Client: The site I care about on the transcriptional regulator CusR features a tryptophan at the end of a helix, and I have a nanobody design for it.

The target is: MSLRRSGQTSRLQVDDLVMELTTRKVSRAGQELHLSPICWALLEHLMRASPEPVPRERLESKIWGDEPPDSNTLKVHMHRLRKTVDKPFGRPLIHTLAGVGIQVKAHA

The starting nanobody is: QVQLVQSGGGLVQAGGSLRLSCAASVRLDDLPIVGWYRQAPGKQRELVADITKDGGPNYADSGKGRFTISRDNAKNTVYLQMNRLKPEDTAVYYCHAFEFIGLGPNAWGQGTQVTVSS

Computed backbone of the complex, before any changes:
């Protein structure tokens, strides 16, 4: 089943990072990645906003609503996400913009 | 909208045990992850344990070796068994579920007080 912008989107892509939304599969450079449910949700939100950065507060709200846990909780999940998505591939797609938020985008 | 109803908790002497329950208004198979968090007075909520729908538990250091998270799909309930309780475990405990589908955000249970006396 193909989902298009006129109704729905089934696939997100930034550079060689691909999320298949209906099957919940994610790959980078053709290699399937395994993400926890929270890391998956964070990545989806970041990729939907790409290339715009997402404030940390918005990411926390997406997962935990109005009662986010301490700030280290998001930090731990972002560390795990980068370890899976960026570190093995040598070219980071996930960037922190100090005072602004976190973005996924292709390197210029 | 997912609703989470908690039960259990209460006052217990150090070294004692409690089991917390978190019943969901939907099938647990529709909740990718359910977790237990706690909030001591004057502190922010912190993770205690979570469990994925495939049954993979994850524990924070504070309760590791003493706490067990489990799920019962027939009852749509996630449990936190807490053994060898310490006064430092005194907190309000909350369950939390994240849902991919639809509206997606999250649900928190109403909270239950756990008080561990020395």
């Amino acid at each position: 089943m193909s989902l298009r912008r006129s109704g729905q989107t089934s696939r997100l892509q930034v550079d060689d990072l691909v999320m298949e939304l209906t099957t919940r599969k994610v790959s980078r450079a053709g290699q399937e990645l395994h993400l926890s449910p929270i890391c998956w949700a964070l990545l989806e939100h970041l990729m939907r906003a790409s290339p715009e950065p997402v404030p940390r507060e918005r990411l926390e709200s997406k997962i935990w609503g109005d009662e986010p846990p301490d700030s280290n909780t998001l930090k731990v999940h972002m560390h795990r996400l980068r370890k899976t998505v960026d570190k093995p591939f040598g070219r980071p797609l996930i960037h922190t913009l100090a005072g602004v938020g976190i973005q996924v985008k292709a390197h210029a | 909208q997912v609703q989470l109803v908690q039960s259990g908790g209460g006052l217990v002497q150090a070294g004692g045990s409690l089991r917390l329950s978190c019943a969901a208004s939907v099938r647990l198979d529709d909740l990718p992850i359910v977790g237990w968090y706690r909030q001591a007075p004057g502190k922010q909520r912190e993770l205690v344990a979570d469990i994925t729908k495939d049954g993979g538990p994850n524990y924070a250091d504070s309760g590791k070796g003493r706490f067990t998270i489990s799920r019962d799909n027939a009852k749509n309930t996630v449990y936190l068994q807490m053994n060898r309780l310490k006064p430092e475990d005194t907190a309000v405990y909350y369950c939390h579920a994240f849902e991919f589908i639809g509206l997606g955000p999250n649900a928190w249970g109403q909270g239950t007080q756990v008080t561990v006396s020395s």

Consultant: That is the target's Trp64, numbering each chain sequentially rather than by an antibody scheme. Every structure and binding verdict here is a prediction from modelling, not a measurement.

Client: Does N106S, in CDR3, disrupt association with the target?

Consultant: Yes, association is predicted to suffer. Asn106 rests against the target's Ile63 and Trp64, perhaps beyond serine's reach, but the variant has no reliable pose to confirm that.

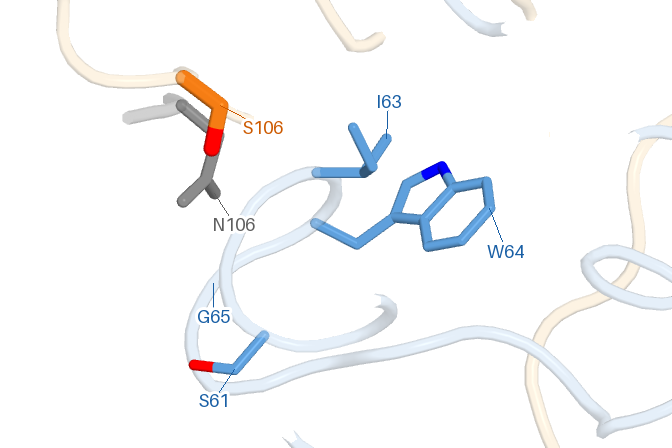
N106S near the target's Ile63 and Trp64, with the old side chain gray, the new one orange and target residues blue. Each close-up shows one of several predicted models, with close polar atoms joined by dashes; the text follows the consensus of the predictions, so the two can differ.

Client: Would swapping the parent sequence for the F100L variant improve our hit?

Consultant: No, it's a predicted lateral change, so Phe100 stays. This CDR3 residue lies against the target's Arg24, Pro37 and Trp40. Leucine trades Pro37 for Ala41 and keeps the others, suggesting that hydrophobic bulk serves without a ring.

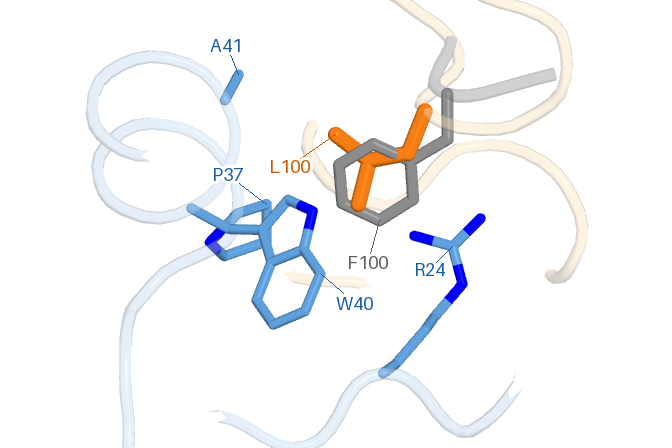
F100L with the target's Arg24, Pro37, Trp40 and Ala41.

Client: How would you classify G104Y for affinity: enhancing, neutral or detrimental?

Consultant: Strongly enhancing, by prediction. Gly104 in CDR3 makes no lasting contact, whereas tyrosine reaches the target's Ala41 and His45, plausibly covering more of that helix. This variant becomes the parent sequence.

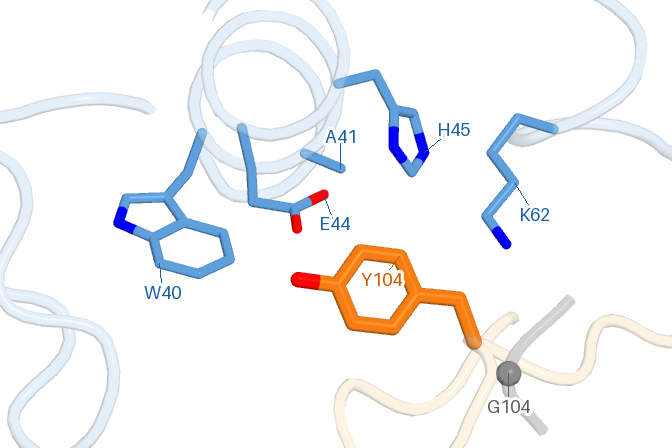
G104Y with the target's Ala41, His45 and neighbors.

Client: Does F98W with N106M disrupt association?

Consultant: Yes, severely, in the model. In the parent sequence, CDR3's Phe98 nestles against the target's Pro37, Ile38 and Ala41, while Asn106 meets Trp64. Tryptophan may be too bulky, but the variant's placement is uncertain and either mutation could be responsible.

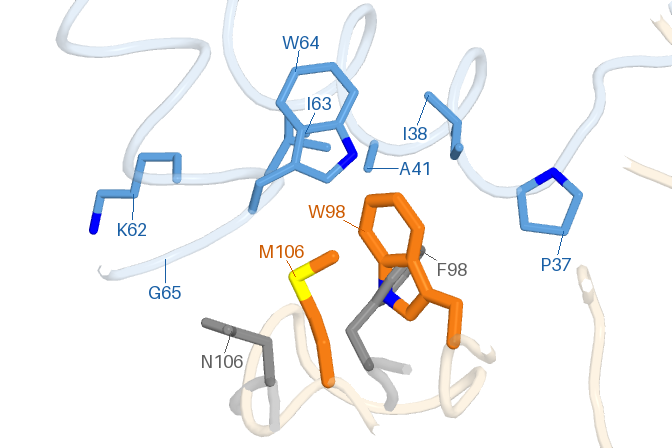
F98W and N106M with the target's Pro37, Ile38, Ala41 and Trp64.

Client: Would switching to D50L plus N106F be an improvement?

Consultant: No, a large predicted setback. Asp50 in CDR2 only grazes the target's Ile38, and leucine grazes His77 instead. Phe106 spreads beyond Trp64 onto Ile63 and Gly65, while the binder's Thr52 leaves the target's Pro37. Wider contact at 106 doesn't ensure a better design, though the mutations' effects can't be separated.

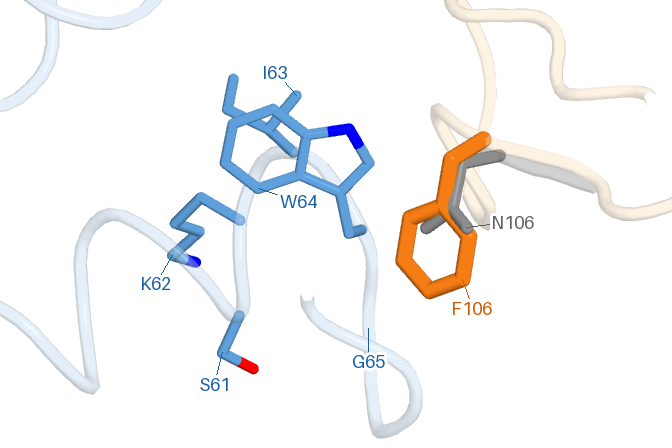
N106F with the target's Ile63, Trp64 and Gly65.

Client: How do you classify Y104L with N106D?

Consultant: Strongly detrimental to predicted affinity. The pair removes the ring lying on the target's Ala41 and His45 and introduces a charge where Asn106 meets Trp64. Either might hurt, and no dependable pose emerges.

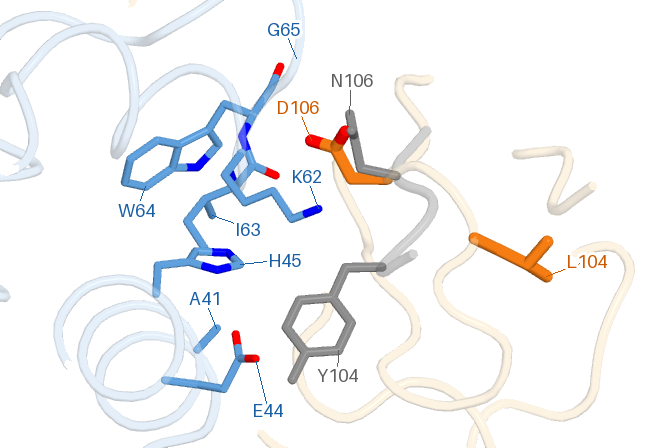
N106D and Y104L laid onto the earlier design's pose, with the target's Ala41, His45 and Trp64.

Client: Does F98Y disrupt association?

Consultant: Yes, the predicted disruption is large. Tyrosine keeps the target's Ala41 and picks up Ile63, but loses Pro37 and Ile38. In this parent sequence, the added hydroxyl may push the ring off that nonpolar patch.

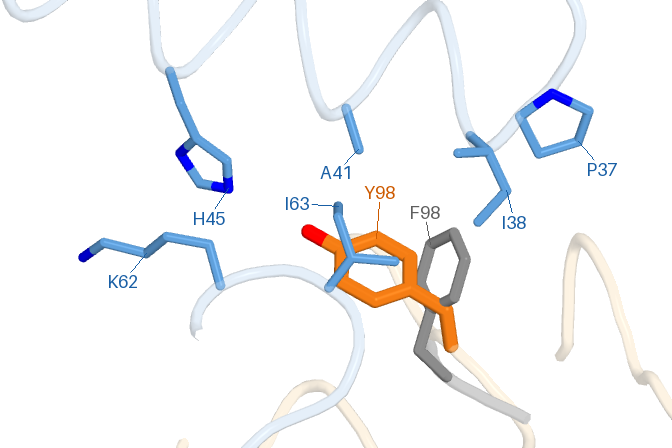
F98Y with the target's Pro37, Ile38, Ala41 and Ile63.

Client: Would the I33V variant improve our hit?

Consultant: No, it's computed as a major setback. Valine at this CDR1 position touches the target's Pro37 and Ile38 just as isoleucine does, so the contacts don't explain the drop.

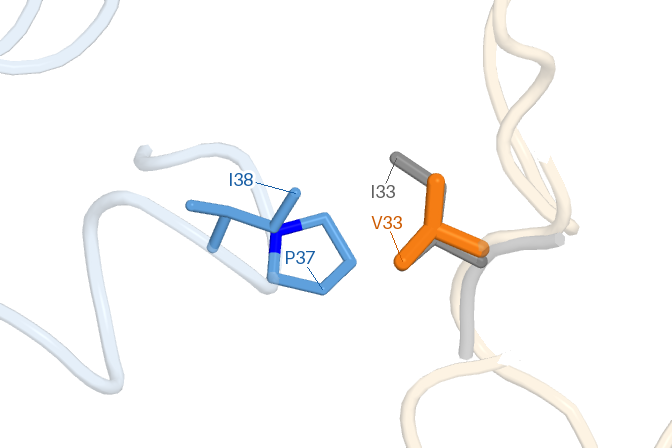
I33V with the target's Pro37 and Ile38.

Client: Where does P32I with F98Y fall?

Consultant: Heavily detrimental, as modelled, with no trustworthy pose. Pro32 in CDR1 sits against the target's Pro37 and may stiffen its own loop. But F98Y alone already costs this parent sequence dearly, so the proline's share is unknown.

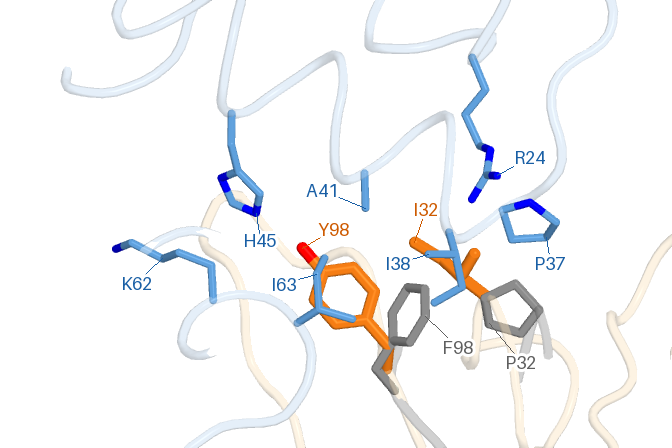
F98Y and P32I with the target's Pro37, Ile38 and Ala41.

Client: Does I33V with Y104E disrupt association?

Consultant: Yes, weaker association is predicted. Val33 keeps the target's Ile38 but loses Pro37, and Glu104 gives up tyrosine's hold on Ala41 and His45. Both losses could contribute, though they don't explain why the drop is milder than with I33V alone.

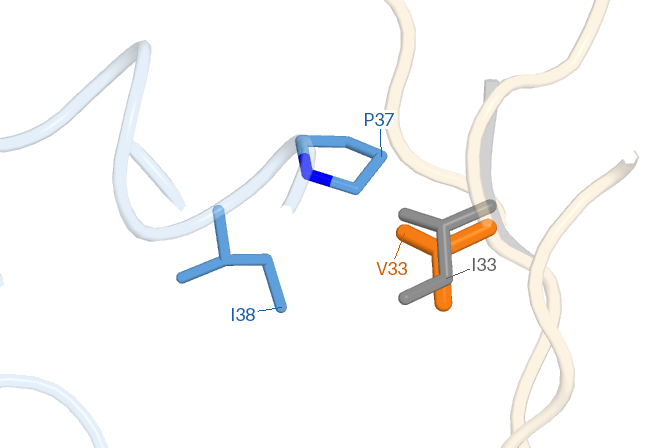
I33V with the target's Pro37 and Ile38.

Client: Would P32L with D50V make a better hit?

Consultant: No, a steep predicted setback. The pair replaces the proline touching the target's Pro37 and the aspartate brushing Ile38. Altered loop shape or lost charge could matter, but the modelled pose is too doubtful to say.

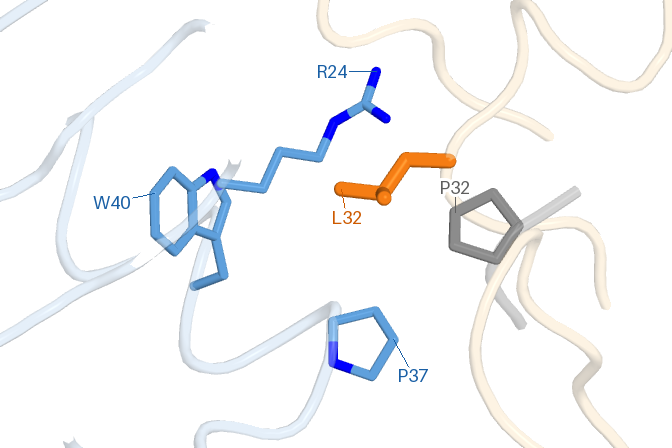
P32L with the target's Arg24, Pro37 and Trp40.

Client: How would you classify I33D with K53R?

Consultant: Enhancing, by prediction, and it becomes the parent sequence. Asp33 keeps isoleucine's contacts with the target's Pro37 and Ile38, adding hydrogen bonds to Ser36 and the Ile38 backbone. A helix begins there, and its exposed backbone NH groups typically welcome a carboxylate. In CDR2, Arg53 reaches Pro37, where lysine had no stable contact.

The wider interface shifts too. The binder's Asp50 forms a salt bridge with the target's Arg80, and framework residues Tyr37 and Leu47 meet the target's Thr73. The binder's Pro32 and Thr52 leave Pro37, and Tyr37 loses its packing against Trp64. The credit belongs to the pair.

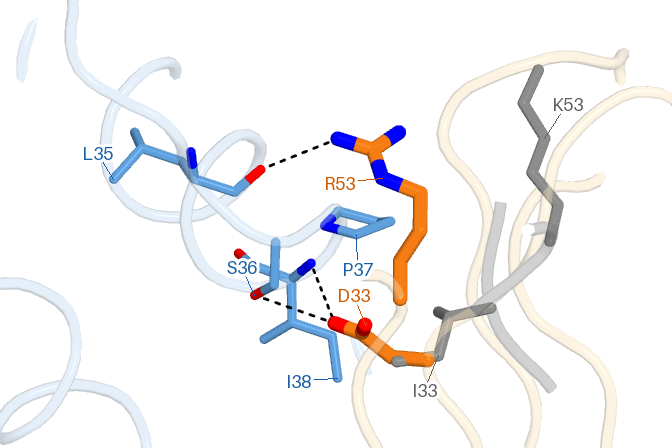
I33D and K53R with the target's Ser36, Pro37 and Ile38.

Client: Does E99W disrupt association?

Consultant: No, association is predicted to improve, making this the parent sequence. Either side chain at this CDR3 position merely skims the target's Pro37, but the binder's Asp30 gains a salt bridge with the target's Arg24. The benefit may be indirect, through repositioned loops.

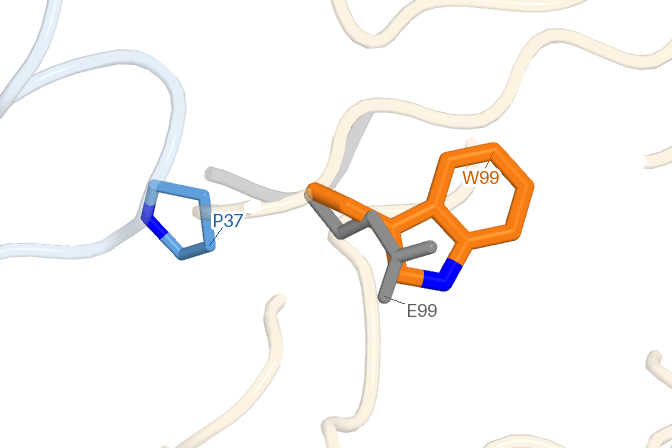
E99W with the target's Pro37.

Client: Would reverting with Y104G improve our hit?

Consultant: No, the predicted change is lateral, and Tyr104 stays. In this parent sequence, neither residue keeps steady contact with the target. Tyrosine's earlier benefit apparently depends on the earlier pose.

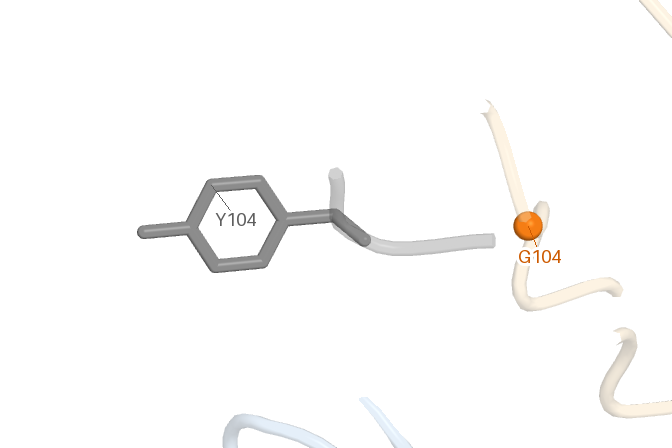
Y104G with the old binder laid onto the new pose, and no target residue close enough to draw.

Client: How do you classify F98Y on this parent sequence?

Consultant: Neutral for predicted affinity, so Phe98 stays. Both rings touch the target's Pro37, Ile38, Ala41 and Ile63, although the binder's Leu47 loses the target's Thr73. The shifted interface seems to accommodate a hydroxyl that the earlier one could not.

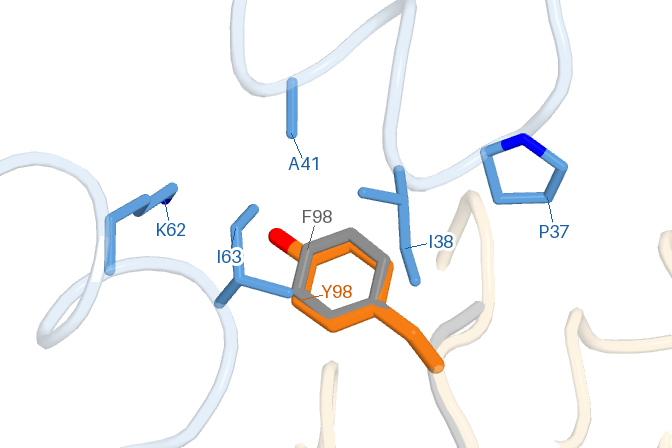
F98Y with the target's Pro37, Ile38, Ala41 and Ile63.

Client: Does D33S disrupt association?

Consultant: Yes, sharply, according to the prediction. Serine retains only the target's Pro37, losing the hydrogen bonds to Ser36 and the Ile38 backbone. The bridge from the binder's Asp30 to the target's Arg24 goes, as does Arg53's contact with Pro37, while the binder's Pro32, Tyr37 and Thr52 resume older contacts. This suggests Asp33 anchors the newer arrangement.

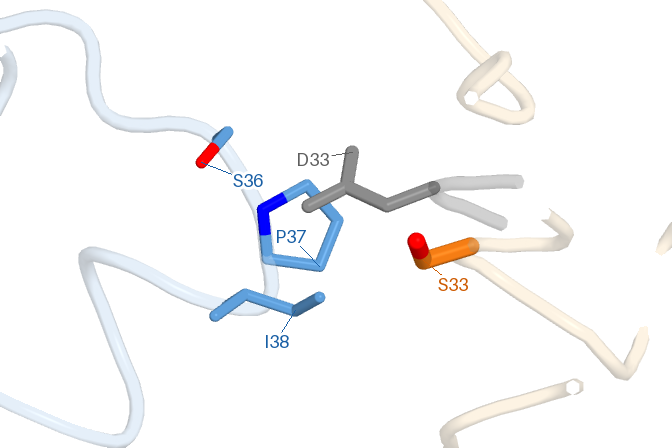
D33S with the target's Ser36, Pro37 and Ile38.

Client: Which design comes out best?

Consultant: The one carrying I33D, K53R, E99W and G104Y, predicted to be far better than the start, with a confidently modelled interface.

Its sequence is: QVQLVQSGGGLVQAGGSLRLSCAASVRLDDLPDVGWYRQAPGKQRELVADITRDGGPNYADSGKGRFTISRDNAKNTVYLQMNRLKPEDTAVYYCHAFWFIGLYPNAWGQGTQVTVSS

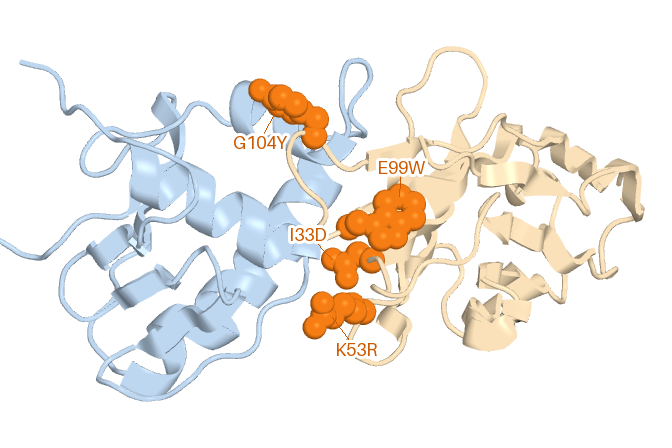
The final complex, with the target pale blue, the binder pale orange and side chains that differ from the start as orange spheres.

Client: So what does this target want from a binder?

Consultant: The predictions favor aspartate at binder position 33, capping the target's helix at Ser36 and Ile38. They favor an aromatic ring at 98 against the target's Pro37, Ile38, Ala41 and Ile63, with phenylalanine safer than tyrosine, and a sizeable hydrophobic residue at 100 against Trp40. Tryptophan at 99 seems to help indirectly, while tyrosine at 104 helps only in the earlier pose.

Around that core, the binder's Asp30 and Asp50 pair with the target's Arg24 and Arg80, and its Arg45 with Glu67. The binder's Tyr37, His96 and Trp108 hydrogen-bond to the target's Ile63 and Trp64 stretch, though no variant tests them.

The predictions argue against valine or serine at 33 and serine at 106. Other replacements of Asn106, and hydrophobic replacements of Pro32 or Asp50, also fare poorly, but appear only in paired mutations, so that warning is less certain.